# Side-chain replacements in a minibinder against a Halobacteriovorax protein

The target is the large polyvalent protein associated domain-containing protein from an unclassified Halobacteriovorax.

Target sequence: MKKSFTFASHNKAPERNIDSIKFEVKKYITRERKKKLPEGTDYWDFDCKIGADESVSEKIDLKEIGKNIDNLFTEGHSGFYLEILAKAAYKSNVKETTKKK

Starting binder sequence: GGVSEEEREELKEFMEELIEELREEFGLSSGMRRYVEIFFEDDDYDNIEEMFEDLADIILLDFKEYHGESAGDEEAERMLRYMERRFREYLRRR

Structure prediction before any mutation:
């Protein structure tokens, strides 16, 4: 997902629109996690970026998306850019050969 | 096929009750109740088990976001077992 969102809506209070955006994001992540993994990988991980627009977006952890959306709204921005790119990964605390020791 | 309006309403009421239990025992964001409302506006499911599974995944993601770095795998697994047990009880009583 590479998408720009606006906080203003024709028919909704901003807080309701923010909740709909957060739900859209959660649903996207859960659906991406259900996709078939490439052979030899353990799970789907995600590279996430957020900012007032794409040019100023910065990396964040997946778990920080909701908080960052709230902060951008509270800071007075009219919208934001969110990037969520799924990548197939190995368990990071186990390079396949190192955890056995 | 699919899920009847009556089944959807019954499951929604169950999920609203379950969300309050989970918020009290494990902690979830205050927005999770709203997410349940939005979830039940969707008509894409063939049965209530699929609905529960998808919603449980969303709840688990909300739990991990709510707790951030303090979320433990053991607590997340305990919450999942709680949800599964409650859903099995719901199915037996329908």

All structures and binding outcomes here are computed predictions, and none comes from an experiment.

## Helices 2 and 3 against target F23 and K26

The first mutant is I38L, in the binder's helix 2, where isoleucine rests against target D19 and F23. With this replacement, the binder is predicted to hold the target more tightly. Leucine keeps only the F23 contact, so the gain may come from a better fit against that ring, or from leucine's greater preference for helices. This mutant becomes the current lead.

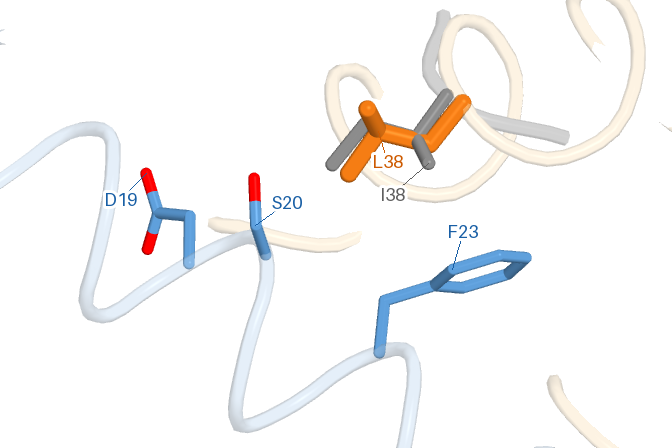
I38L beside target D19, S20 and F23, with the old side chain in gray, the new one in orange and target residues in blue. Here and below, any dashes link polar atoms that lie close in one sampled model; the description keeps to bonds found in a majority of the models.

In helix 3, E65M replaces a glutamate that forms a salt bridge with target K26 and touches target K63. Relative to the current lead, the modelled interaction is weaker. Methionine lies against target K26, L62 and K63, but the added packing apparently does not repay the lost charge pair.

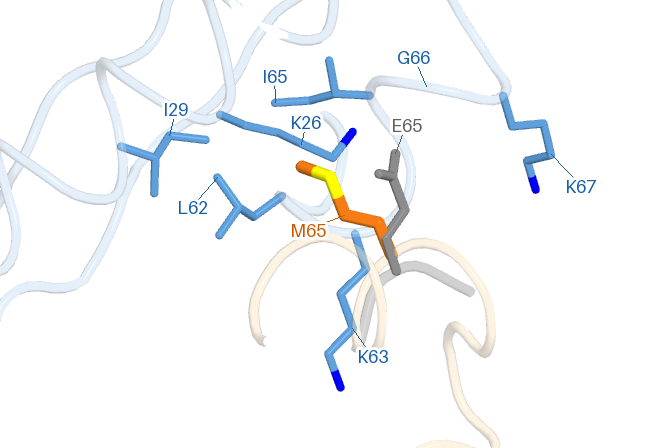
E65M with target K26, L62 and K63.

L61V shortens a helix 3 leucine that nestles against target K26 and I29. The predicted interface is far worse than the current lead's. Valine meets target T30 instead, and binder Y35, D57 and E65 each lose a contact. It probably lacks the reach to fill the space by target I29, so the surrounding interface shifts.

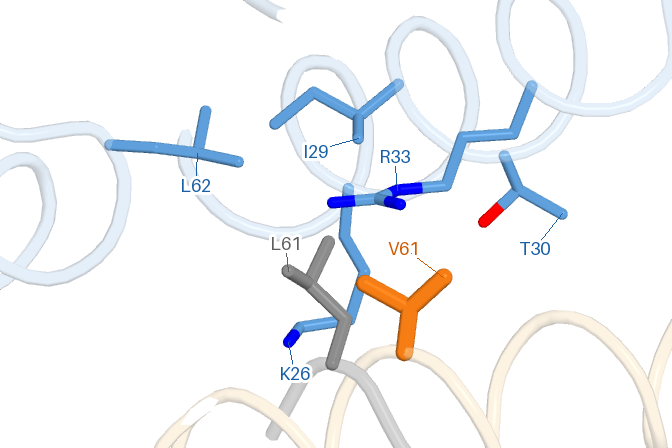
L61V with target K26, I29 and T30.

E65K reverses the charge of the glutamate next to target K26 and K63. This is predicted to be highly detrimental to binding. The binder can no longer be placed reliably on the target, plausibly because a lysine now faces two other lysines and attraction has become repulsion.

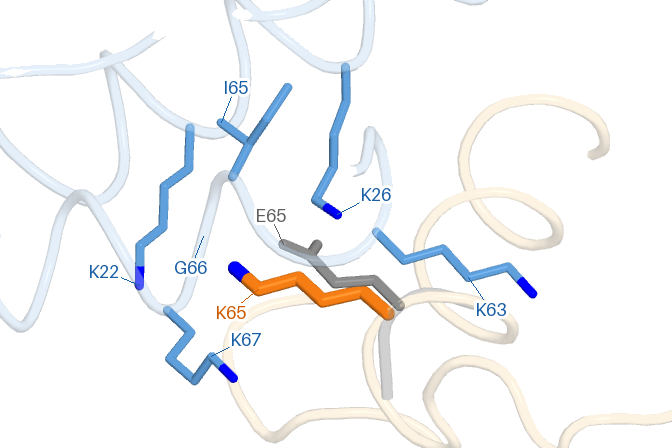
E65K overlaid on the current lead's pose, near target K26 and K63.

The next mutant combines L38N, L61A, D62Q and E65R. Binder L38 touches target F23, binder L61 touches target K26 and I29, and both acids pair with target K26. By the model's reckoning, this is a far weaker binder than the current lead. No dependable arrangement of the complex emerges. Stripping out hydrophobic packing and negative charge together is a likely cause, though the blame cannot be divided among the replacements.

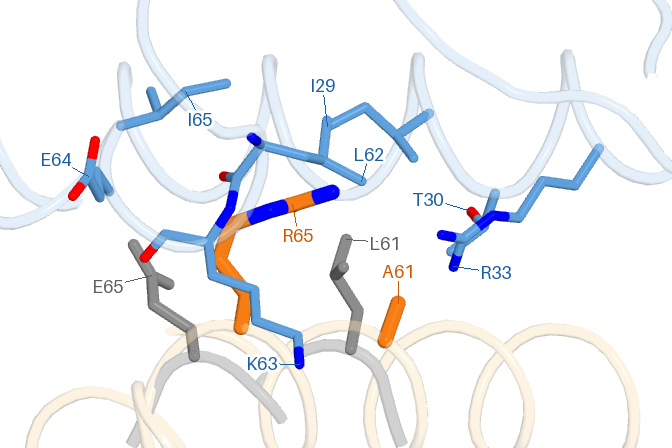
E65R and L61A overlaid on the current lead's pose, near target I29, T30, L62 and K63.

## Binder Y35 and the acids facing target K34

Y35S, D43E, D57L and L61F come together. In helix 2, Y35 spans target D19, K22, F23 and K26, while loop residue D43 has no lasting contact. In helix 3, D57 touches target T30 and pairs with target K34, and L61 sits on target K26 and I29. The mutant is predicted to bind much more loosely.

Serine only grazes the target, and the bridge from binder E65 to target K26 disappears. The other new side chains all find partners: E43 pairs with target K27, L57 meets target T30 and K34, and F61 adds target L62. Losing the broad tyrosine surface may outweigh these gains, but it is not tested alone here.

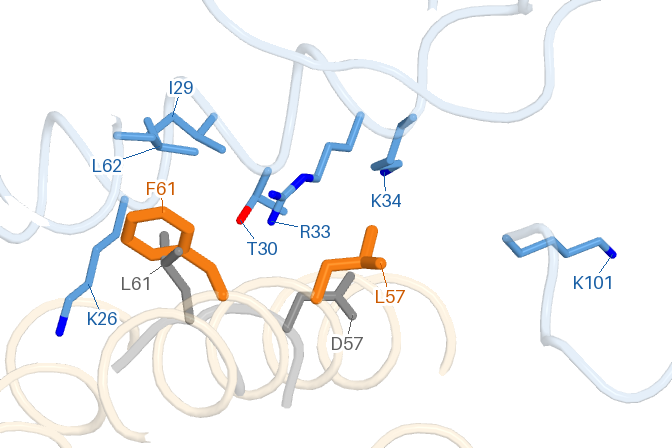
L61F and D57L with target K26, I29, T30, K34 and L62.

D54E lengthens a helix 3 acid that pairs with target K34. The computed interaction is neither appreciably stronger nor weaker than the current lead's. Glutamate pairs with target R31 instead, which looks like an even trade of salt bridges, and D54 stays.

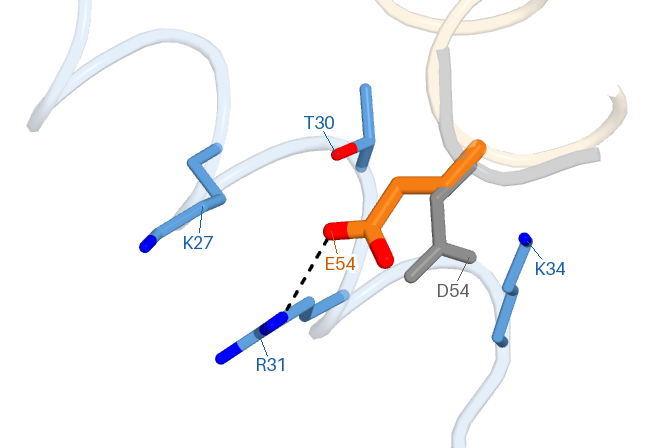
D54E with target R31 and K34.

Y35D puts a small acid in place of the ring covering target D19, K22, F23 and K26. The interface is expected to be far worse. Aspartate still touches target F23 and bridges to target K26, but binder E65 loses its own bridge to that lysine. A charge pair seems a poor substitute for tyrosine's wide coverage, even on this lysine-rich surface.

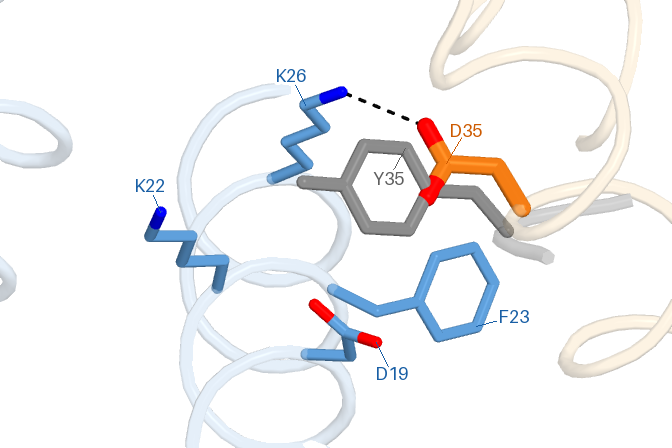
Y35D with target D19, K22, F23 and K26.

Another mutant carries Y35F, F39G, D57M and K64F. Beforehand, binder Y35 covers its patch around target F23, binder F39 leans on that same ring, binder D57 engages target T30 and K34, and binder K64 just brushes target K63. The set is predicted to harm binding severely.

F35 retains only target F23, G39 and M57 hardly reach the target, and F64 settles against target K63. Binder D62 also loses its bridge to target K26. Thinner aromatic packing may be responsible, and glycine tends to destabilize a helix, but neither effect is isolated.

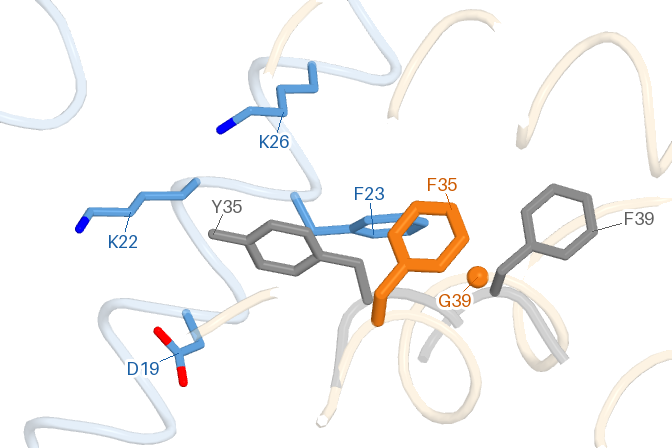
Y35F and F39G with target D19, K22, F23 and K26.

L38Y, D54E, D57F and L61I alter both helices. The old residues contact, in order, target F23, target K34, target T30 and K34, and target K26 and I29. The model makes this a much weaker binder than the current lead.

Y38 hydrogen-bonds to the backbone of target R16 and lies along target D19, S20 and F23, and E54 bridges to target R31 and K34. F57 keeps target T30, and I61 keeps leucine's partners. The salt bridges from binder positions 57 and 62 are gone, but with so much gained, the contacts do not readily explain the size of the drop.

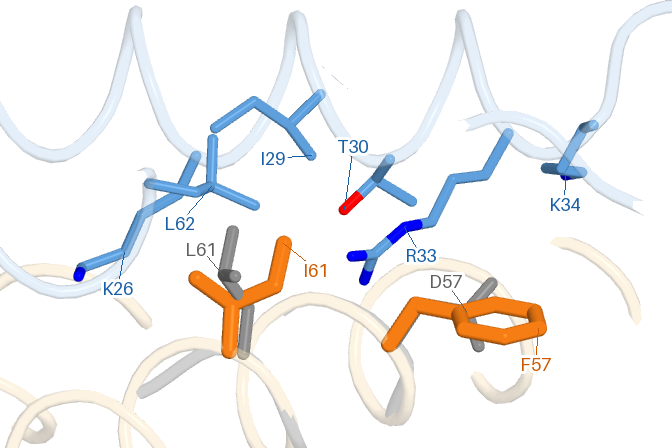
L61I and D57F with target K26, I29, T30 and K34.

## Around target D19 and along the rim

R34S, E53D, Y66A and E75A are tried as a group. Binder R34, in helix 2, touches target D19 and sits near the like charge of target R16. Binder E53 skims target K34, while Y66 in helix 3 and E75 in helix 4 make no steady contact. Predicted binding is looser.

S34 hydrogen-bonds to target D19 and D53 still skims target K34, so the contacts offer no clear explanation. The alanines might remove support within the binder's own fold.

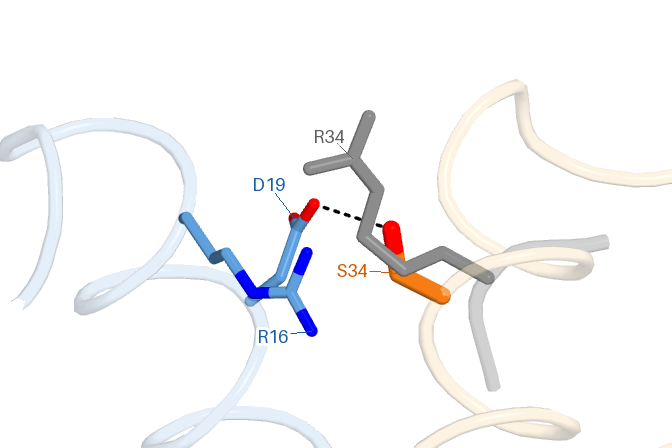
R34S with target R16 and D19.

L38M swaps the leucine on target F23 for a longer, more flexible side chain. Relative to the current lead, the modelled interaction is about equally strong. Methionine keeps target F23 and adds target D19 and S20 without evident benefit, so leucine stays. Both lack the starting isoleucine's branch next to the backbone, which may be why they suit this helical position.

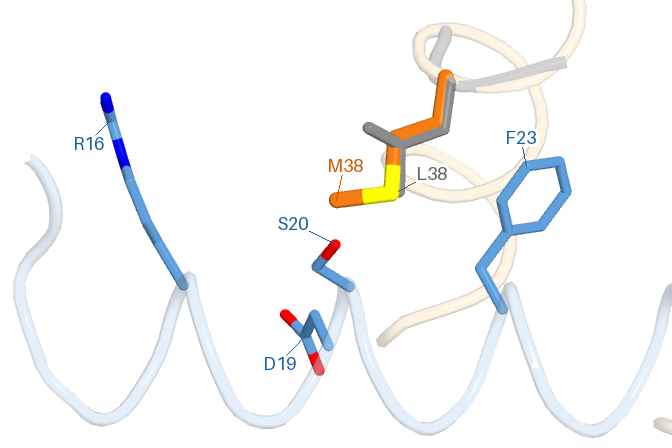
L38M with target D19, S20 and F23.

Next come R34Y, D43W, D62E and E65Y. Binder R34 lies by target R16 and D19, binder D43 has no regular partner, and binder D62 and E65 both pair with target K26. The predicted interface is far worse, and the binder has no trustworthy placement from which to read contacts. Losing the charge at position 65 fits the earlier results, though the new bulky rings could also contribute.

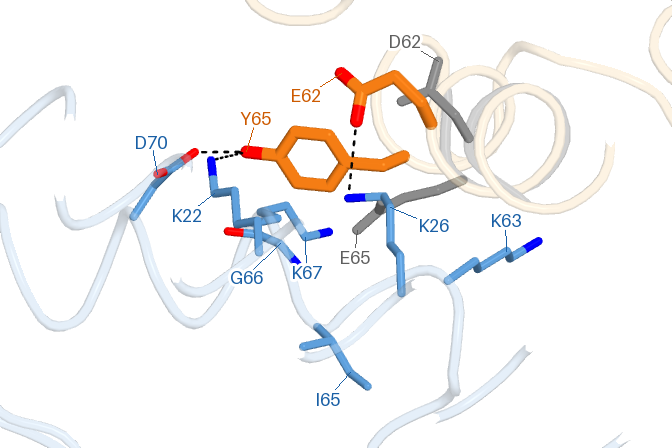
E65Y and D62E with target K22, K26 and K63.

E50D shortens a helix 3 acid that makes no sustained contact with the target. It is predicted to be neutral for binding. Aspartate keeps the charge and likewise finds no partner, which probably explains the result, and it is not carried forward.

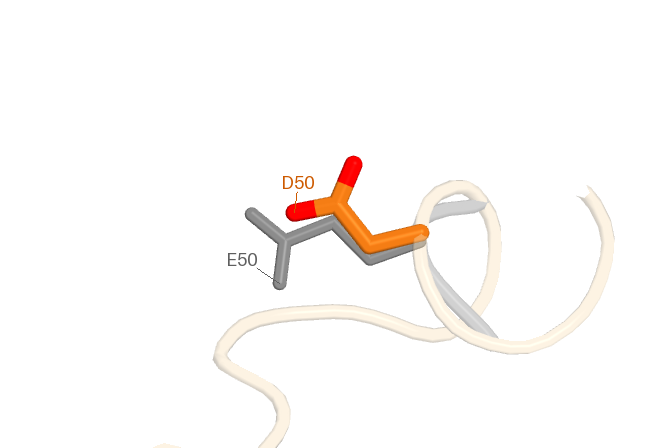
E50D, with no target residue near enough to draw.

R34A, Y35N, L38I and F39W rework helix 2, where R34 touches target D19 and the other three surround target F23. By the model's estimate, this mutant is a far weaker binder.

A34 loses contact, N35 only brushes the target, and I38 moves to target S20. W39 stays on target F23, joined by binder M32, and binder Y45 and D54 pick up target R31. The pattern suggests a shifted interface that fails to replace the packing of Y35 and L38.

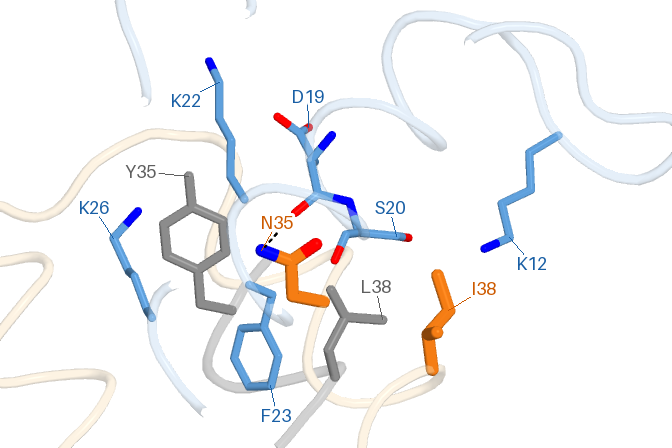
Y35N and L38I with target D19, S20 and F23.

E53D is now tried alone, at the helix 3 glutamate that skims target K34. It is predicted to bind much like the current lead and is not kept. The contact remains marginal, which suggests that the earlier group containing E53D suffered from its other replacements.

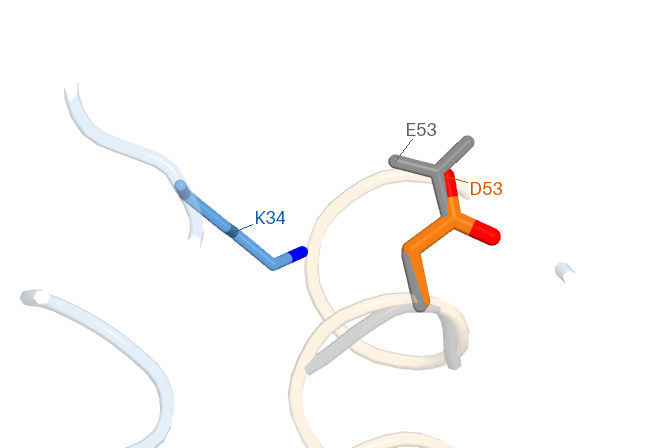
E53D with target K34.

## Binder positions 31 and 57

G31S, R34S, D57I and S70R make up the next mutant. G31 in helix 2 and S70 in a loop have no steady contacts, binder R34 sits by target R16 and D19, and binder D57 touches target T30 and pairs with target K34. Relative to the current lead, the predicted interaction is stronger.

S31 and S34 both hydrogen-bond to target D19, and the like-charge approach to target R16 is gone. I57 rests on target T30 and K34, presumably using their nonpolar atoms, while R70 finds no partner. Elsewhere, binder D44 gains a bridge to target R31, binder D62 loses its bridge to target K26, and binder K64 comes near the like charge of target R33.

The paired serines and the isoleucine packing are plausible contributors, but none earns individual credit, and R34S also appears in an earlier weaker mutant. All four replacements join I38L in the current lead.

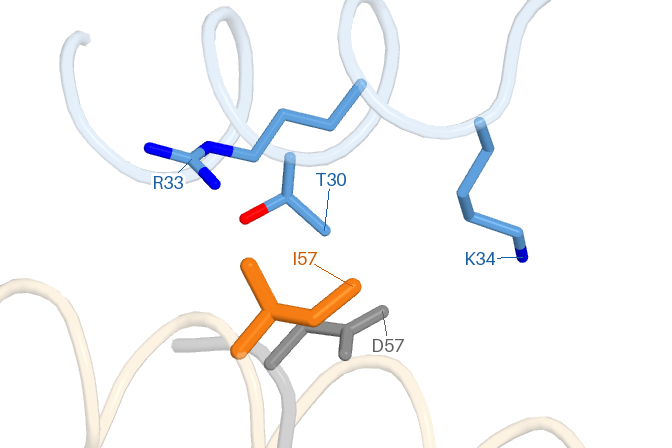
D57I with target T30, R33 and K34.

On that background come S31D, I57A, L61P and D62E. Binder S31 hydrogen-bonds to target D19, I57 covers target T30 and K34, L61 covers target K26 and I29, and D62 now only grazes target K26. The expected interface is far worse, with no reliable bound arrangement. Likely causes include an acid facing target D19, lost hydrophobic surface and a proline disrupting helix 3.

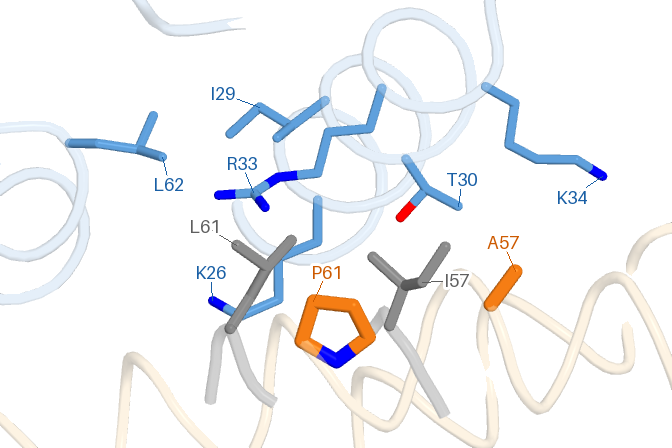
L61P and I57A overlaid on the current lead's pose, near target K26, I29, T30 and K34.

## The interface as a whole

The best design overall carries G31S, R34S, I38L, D57I and S70R. It is predicted to bind far better than the starting design, and its interface is modelled with confidence.

Final sequence: GGVSEEEREELKEFMEELIEELREEFGLSSSMRSYVELFFEDDDYDNIEEMFEDLAIIILLDFKEYHGERAGDEEAERMLRYMERRFREYLRRR

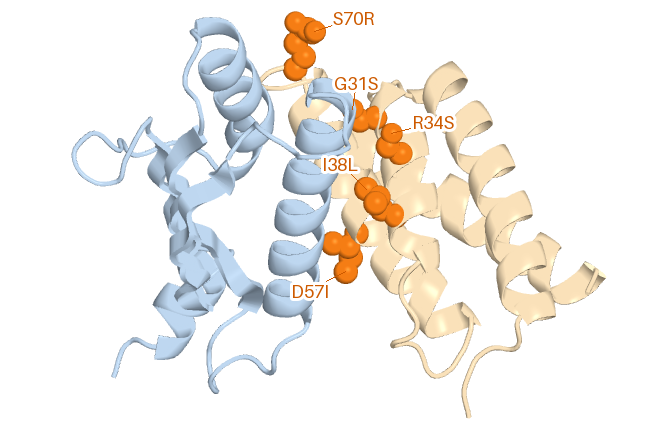
The final complex, with the target in pale blue, the binder in pale orange and side chains that differ from the start as orange spheres.

The predictions favor a hydrophobic center, with binder Y35, L38 and F39 around target F23, and binder I58 and L61 against target K26, the leucine also reaching target I29. Single replacements support a broad ring over a small acid at position 35, leucine or methionine at 38, and leucine over valine at 61.

Around that center, they favor acids facing the target's positive charges: binder E65 to target K26, D42 to target K27, D44 to target R31, and either acid at 54 to target K34 or R31. The evidence is clearest for E65. Serines at 31 and 34 facing target D19, and isoleucine at 57, are favored as part of a group.

The changes to avoid, by these predictions, are shrinking the central side chains, removing or reversing the charge at 65, and probably putting proline or glycine into the packed stretches of the helices. Extra contacts alone are no guarantee of better predicted binding.